# Reviewing a minibinder against a cyanobacterial DUF1902 protein

The target, a DUF1902 domain-containing protein from Cyanophyceae: MIKSYSIEAFWDAESGVWVATSEDVPGLATEAETLDTLNNKLRQMIPELLILNGIVAEDYTGSIAIELTTHRQEIIEIVS

The starting binder, 94 residues long: SRRFSRKVREVLERLARQDDEKSRKTLGQAAMQVVGENPEGRAALERAHEAAVSKPIREIARDLLEFVRENAELFSEEELELLEDLFETVIEAQ

Backbone model:
């Protein structure tokens, strides 16, 4: 029974970064230019935030799962 | 000059308004993530945060902003720009 936490990432074209937030992980807001870098940040931040918020016990030694959903809109012109 | 996205800055502003024990520690975590690939800078910033963490969050942010400016040689230019944006956002939050 591994608890799963949902994370949403969206591309912010104005800033040129992926922005990650989550309703399951209070206080999570981070950004990165690539999804690989974003994932590295999420791996570090999510356990710390879950413990800080009392959602996961400090002495927990098991695993958690994250489910990352990414969103990116692009406008593509059809050229004749 | 490098700045955080609007969404990240909005979360920082919320931390400043909440100003509880969790928000003060979350500010520290956000700062540590800026310097996550810089062990020396991260360690120094972590010690500075630990020394200030019992204060109101705006005072923590002011102390940390002063610290990074006084110890700029420990951080890259991008790290300094992001750290300054982070702390100034908290200090200036309404």
């Amino acid at each position: 029974m591994i608890k799963s936490y949902s994370i949403e990432a969206f591309w912010d074209a104005e800033s040129g970064v992926w922005v990650a937030t989550s309703e399951d992980v209070p206080g999570l807001a981070t950004e990165a230019e690539t999804l690989d870098t974003l994932n590295n940040k999420l791996r570090q931040m999510i356990p710390e935030l879950l413990i800080l918020n009392g959602i996961v016990a400090e002495d927990y030694t098991g695993s958690i799962a994250i489910e990352l959903t990414t969103h990116r809109q692009e406008i593509i012109e059809i050229v004749s | 000059s490098r700045r955080f996205s609007r969404k990240v800055r909005e979360v920082l502003e919320r931390l400043a308004r909440q100003d509880d024990e969790k928000s003060r520690k979350t500010l520290g975590q956000a700062a540590m993530q800026v310097v996550g690939e810089n062990p020396e800078g991260r360690a120094a910033l972590e010690r500075a945060h630990e020394a200030a963490v019992s204060k109101p969050i705006r005072e923590i942010a002011r102390d940390l902003l002063e610290f990074v400016r006084e110890n700029a040689e420990l951080f890259s230019e991008e790290e300094l720009e992001l750290l300054e944006d982070l702390f100034e956002t908290v200090i200036e939050a309404q």

The site spans strands and a helical surface of the target. On the strand side, target Glu31 meets Arg2, Phe4 and Ser5 of the binder's opening loop, while the binder's first helix lies against target residues including Val19, Thr21, Ala29 and Thr30. On the helical side, target Met45, Glu48, Leu52 and Asn53 face the binder's second helix.

All structures and binding outcomes here come from computation, not measurement. Each round makes one swap in the best design so far and is judged against that design.

## Round 1: S5L

All told, the S5L variant is predicted to bind the target more weakly. Ser5, in the binder's opening loop, hydrogen-bonds to target Glu31 through both backbone and side chain. With leucine, the binder cannot be placed reliably. The missing hydroxyl and added bulk are likely causes, and serine stays.

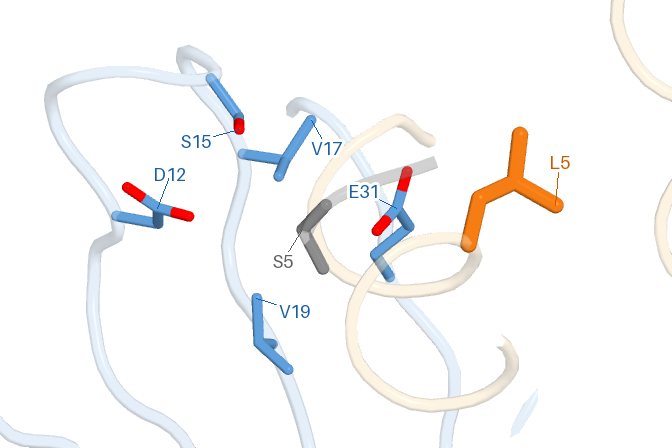
S5L laid onto the earlier pose, with the old side chain in gray, the new one in orange and target residues, including Val17, Val19 and Glu31, in blue. Here and below, any dashes link polar atoms that lie close in one sampled model; the description keeps to bonds found in a majority of the models.

## Round 2: V8F

In the V8F variant, the binder's modelled hold on the target is weaker. Val8, on the binder's first helix, rests against target Ala29, Thr30 and Glu31. Phenylalanine leaves the binding arrangement uncertain, which suggests that an aromatic ring is too large for the space. Valine is kept.

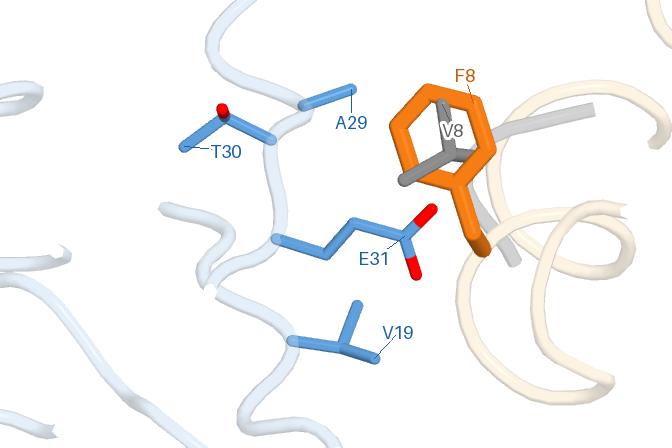
V8F beside target Val19, Ala29, Thr30 and Glu31.

## Round 3: S5E

Due to S5E, the predicted interaction is undermined. No dependable complex emerges once binder Ser5, with its hydrogen bonds to target Glu31, is replaced. Glutamate is polar, but it is longer than serine and would bring a negative charge near Glu31. As with leucine, the inference is that a small hydrogen-bond donor fits better, and the swap is dropped.

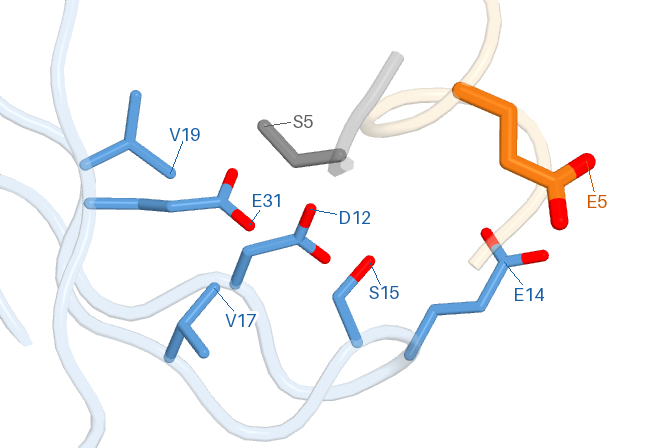
S5E laid onto the earlier pose, near target Asp12, Glu14 and Glu31.

## Round 4: T26E

All told, the T26E variant is expected to bind about as well as the starting design. Thr26, on the binder's second helix, only grazes target Gly27, Leu49 and Leu52, whereas glutamate settles against Leu52. Elsewhere, binder Lys22 loses its contact with target Asn53, and binder Glu78 comes near the similarly charged target Glu33. These changes may cancel out. The starting design remains the best so far.

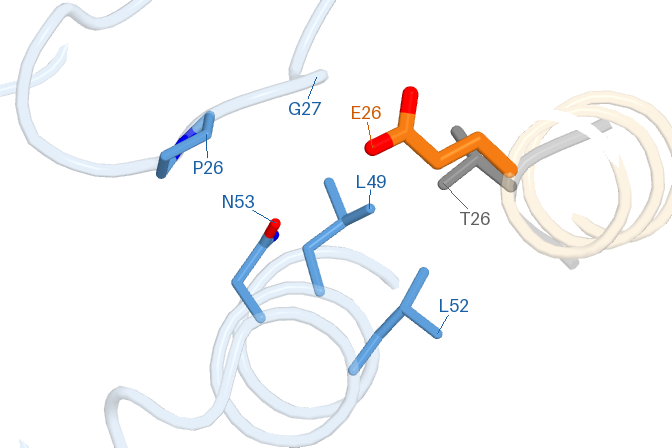
T26E with target Gly27, Leu49, Leu52 and Asn53.

## Round 5: A30I

In the A30I variant, the binder's computed hold on the target is stronger. Ala30, on the binder's second helix, has no consistent partner, but isoleucine reaches target Met45. Covering methionine's nonpolar side chain with a larger hydrophobic group plausibly explains the gain. It comes even though binder Val8 loses touch with target Thr30 and binder Glu78 approaches target Glu33. A30I is carried forward.

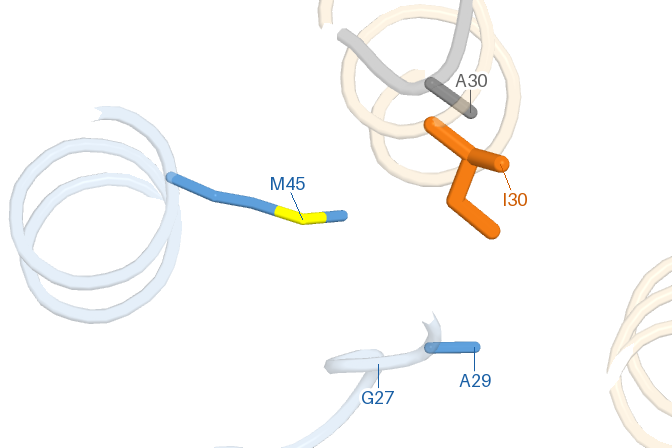
A30I with target Gly27, Ala29 and Met45.

## Round 6: Q33M

Due to Q33M, the modelled interaction is severely undermined. Binder Gln33 sits about one helical turn beyond Ile30 and also lies against target Met45. Methionine might seem a natural partner for that residue, yet the variant has no trustworthy placement on the target. It may be unsuitable because it keeps glutamine's length while giving up its polar end. The swap is set aside.

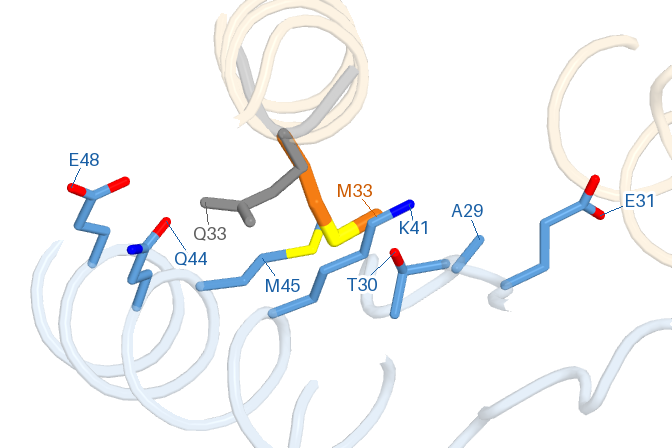
Q33M laid onto the earlier pose, among target Thr30, Lys41, Gln44 and Met45.

## Round 7: Q33L

All told, the Q33L variant is predicted to bind far more weakly. Where binder Gln33 leans on target Met45, leucine yields no well-defined complex whose contacts could explain the loss. Taken with methionine, it suggests that this position tolerates a bulky nonpolar group poorly, whether branched or not. The A30I design remains the best so far.

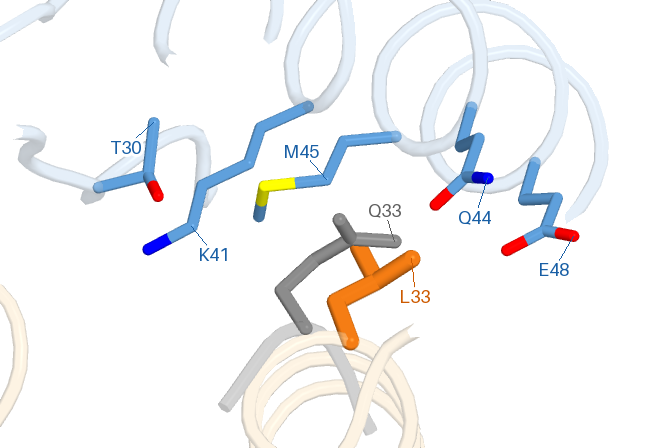
Q33L among target Thr30, Lys41, Gln44, Met45 and Glu48.

## Round 8: T26E

In the T26E variant, this time made with Ile30 present, the binder's predicted hold is weaker. Binder Thr26 now rests on target Gly27, and glutamate leaves the docking unresolved. The same swap is roughly neutral in round 4, so its effect appears to depend on the surrounding sequence, though the contacts do not show how. Threonine stays.

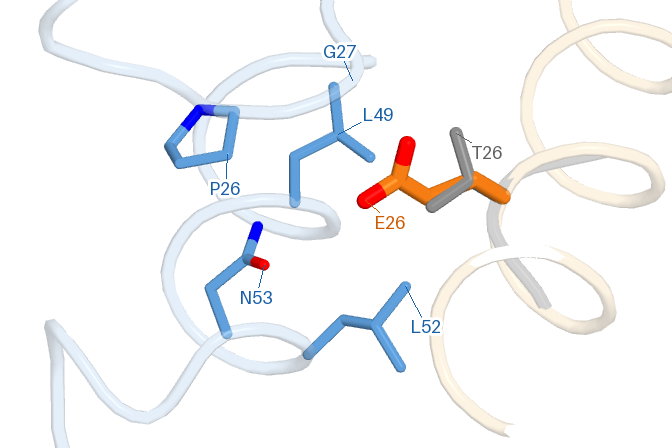
T26E laid onto the earlier pose, near target Gly27, Leu49 and Leu52.

## Round 9: Q33S

Due to Q33S, the computed interaction is greatly reinforced. Serine at binder position 33 keeps glutamine's contact with target Met45 and adds a hydrogen bond to target Thr30, linking the helical and strand sides of the site. A short polar side chain probably lets the helix sit close while satisfying a polar partner, which neither methionine nor leucine would do. Q33S joins A30I in the best design so far.

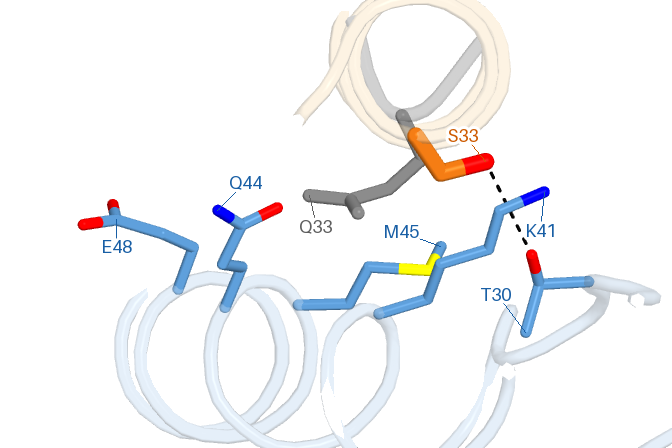
Q33S with target Thr30, Lys41 and Met45.

## Round 10: R2P

All told, the R2P variant is expected to bind the target more weakly. Arg2, in the binder's opening loop, forms a salt bridge with target Glu31, while proline makes no lasting contact. Proline also restricts the backbone, but the lost charge pair is the simplest explanation. Arginine is retained.

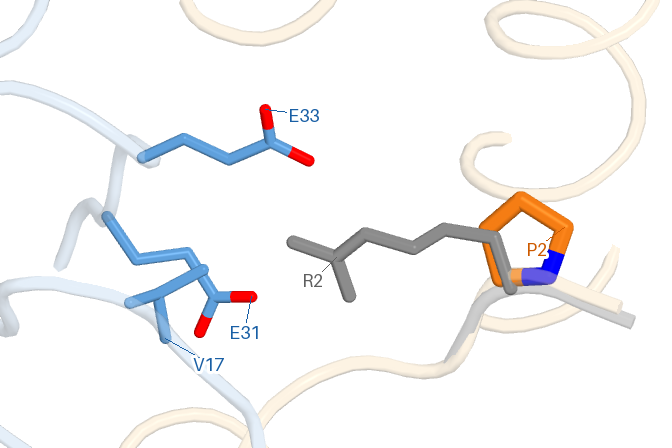
R2P with target Val17, Glu31 and Glu33.

## Round 11: E78N

In the E78N variant, the binder's modelled hold is essentially unchanged. Glu78, on the binder's fifth helix, lies near target Glu33, and neutral asparagine removes that pairing of like charges without finding a partner of its own. Binder Val8 also loses contact with target Glu31. The repulsion may be mild, or its relief may be offset by that loss. The swap is not adopted.

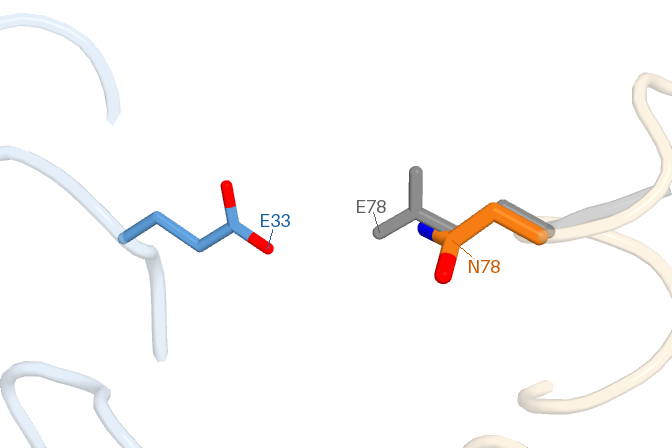
E78N and target Glu33.

## Round 12: S5W

Due to S5W, the predicted interaction is sharply undermined. Tryptophan puts a large ring system where binder Ser5 hydrogen-bonds to target Glu31, and no convincing bound arrangement results. Leucine, glutamate and tryptophan differ in chemistry, but all are larger than serine and lack its hydroxyl. That points to a need for a compact hydrogen-bonding residue, and Ser5 stays.

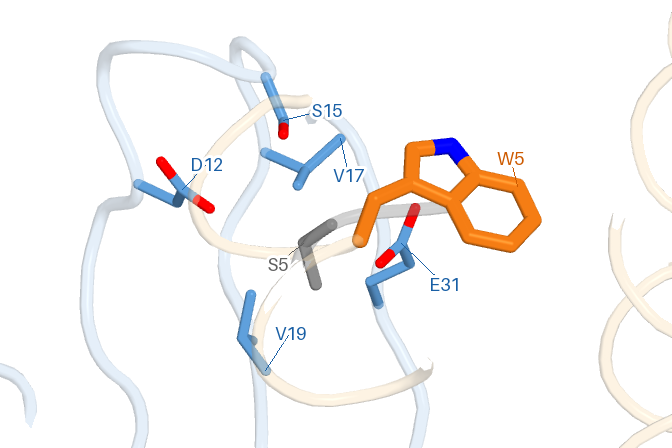
S5W laid onto the earlier pose, near target Val17, Val19 and Glu31.

## Round 13: S33H

All told, the S33H variant is computed to bind far more weakly. Histidine at binder position 33 gives up serine's hydrogen bond to target Thr30, bonds to target Glu48 instead, and lies against Gln44 and Met45.

The changes spread across the interface. Binder Val8 trades target Glu31 for Ala29, binder Lys7 leaves target Thr21, and binder Val11 and Lys22 pick up target Gly27 and Asn53, respectively. The ring seems to push the binder into a poorer fit despite these new contacts. Serine is kept.

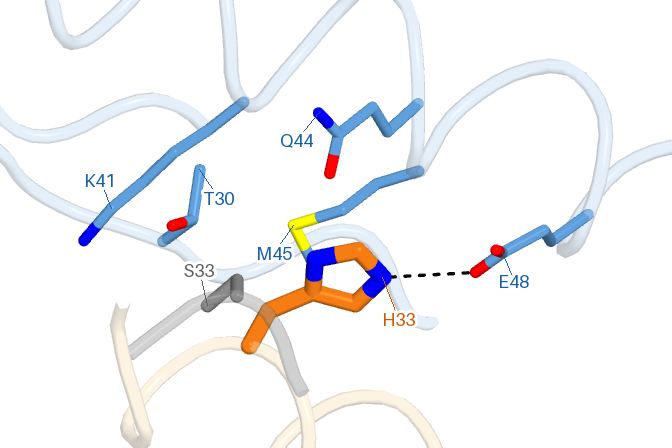
S33H among target Thr30, Gln44, Met45 and Glu48.

## Round 14: R2D

In the R2D variant, the binder's predicted hold is much weaker. The salt bridge from binder Arg2 to target Glu31 disappears, and aspartate finds no stable partner. Like proline, it removes the attraction, but it also presents a negative charge to an acidic patch, which may explain the heavier penalty. Arg2 stays.

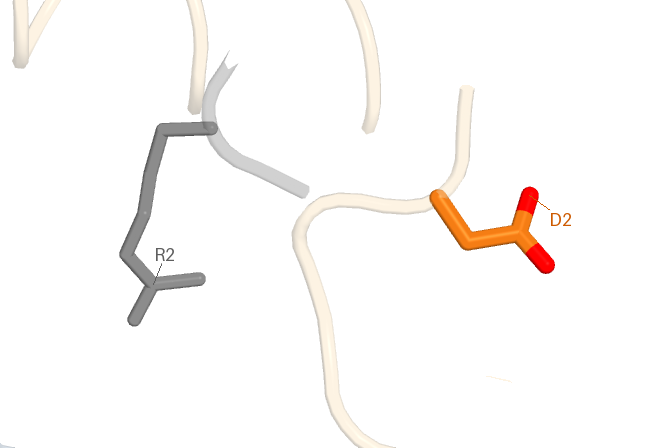
R2D with the old binder laid onto the new pose and no target residue near enough to draw.

## Round 15: T26I

With T26I, the modelled interaction is largely undisturbed. Isoleucine at binder position 26 rests on target Gly27 just as threonine does. Both are beta-branched, so shape may matter more here than the hydroxyl. Binder Lys22 gains a hydrogen bond to target Asn53, while binder Val8 loses contact with target Glu31. With no clear benefit from the swap, Thr26 remains.

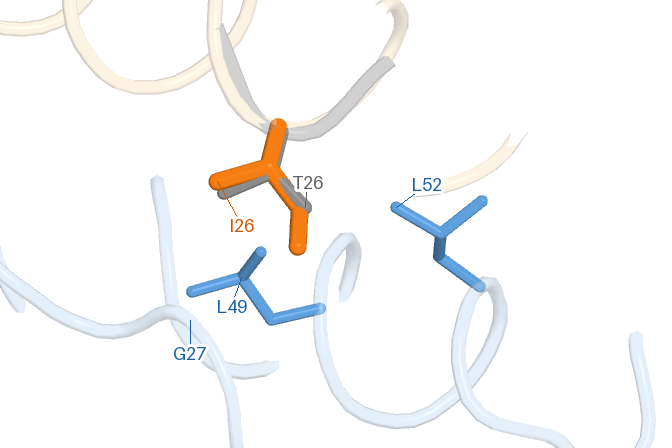
T26I with target Gly27, Leu49 and Leu52.

## Round 16: G36A

All told, the G36A variant is predicted to bind the target more strongly. Gly36, in the loop after the binder's second helix, makes a backbone hydrogen bond to target Gln44. Alanine preserves that bond and adds a contact with target Lys41. Its methyl group probably suits the hydrocarbon part of lysine and may also steady the loop. G36A is carried forward.

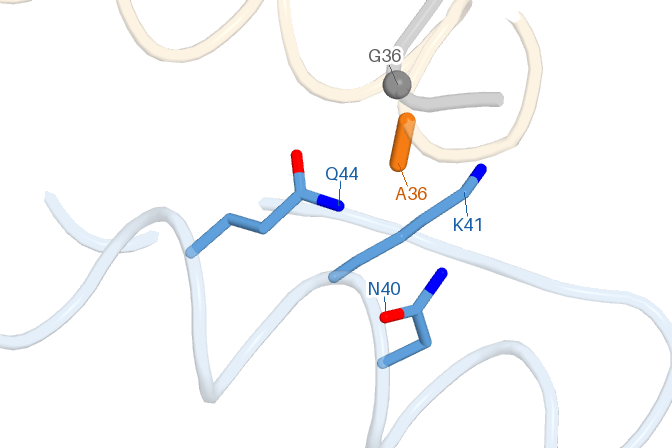
G36A with target Asn40, Lys41 and Gln44.

## What this target wants from a binder

The best design overall combines A30I, Q33S and G36A, and is predicted to bind far better than the start.

Its sequence: SRRFSRKVREVLERLARQDDEKSRKTLGQIAMSVVAENPEGRAALERAHEAAVSKPIREIARDLLEFVRENAELFSEEELELLEDLFETVIEAQ

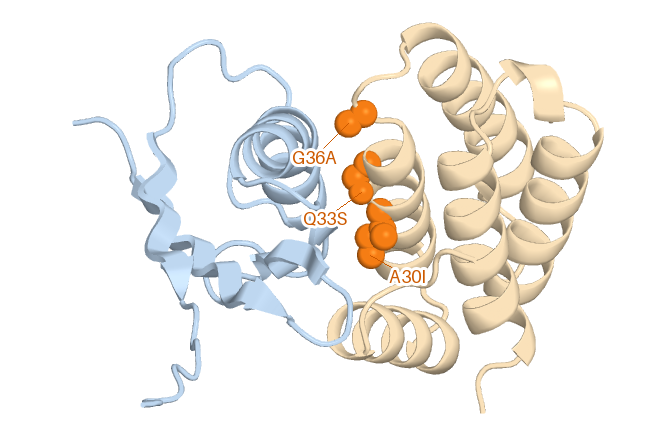
The final complex, with the target in pale blue, the binder in pale orange and the side chains from A30I, Q33S and G36A as orange spheres.

On the strand side, the predictions favor a binder that complements the target's acidic residues. Binder position 2 does best with a positive charge: its arginine pairs with target Glu31 in earlier designs and with Glu33 in the final one. Binder position 5 favors serine, hydrogen-bonded to target Glu31, and position 8 favors compact valine over phenylalanine.

On the helical side, the predictions favor a small polar residue at binder position 33. In the final complex, this serine hydrogen-bonds to target Thr30, makes a backbone hydrogen bond with Lys41 and touches Met45. Alanine suits binder position 36, beside target Lys41 and Gln44. Isoleucine is preferred to alanine at binder position 30, although its contact with target Met45 is not evident in the final complex.

The predictions argue against larger side chains at binder positions 5 and 8, methionine, leucine or histidine at 33, and proline or especially aspartate at 2. At binder position 26, isoleucine is tolerated, while glutamate is neutral or harmful depending on the background. Neutralizing binder Glu78 with asparagine brings no predicted gain.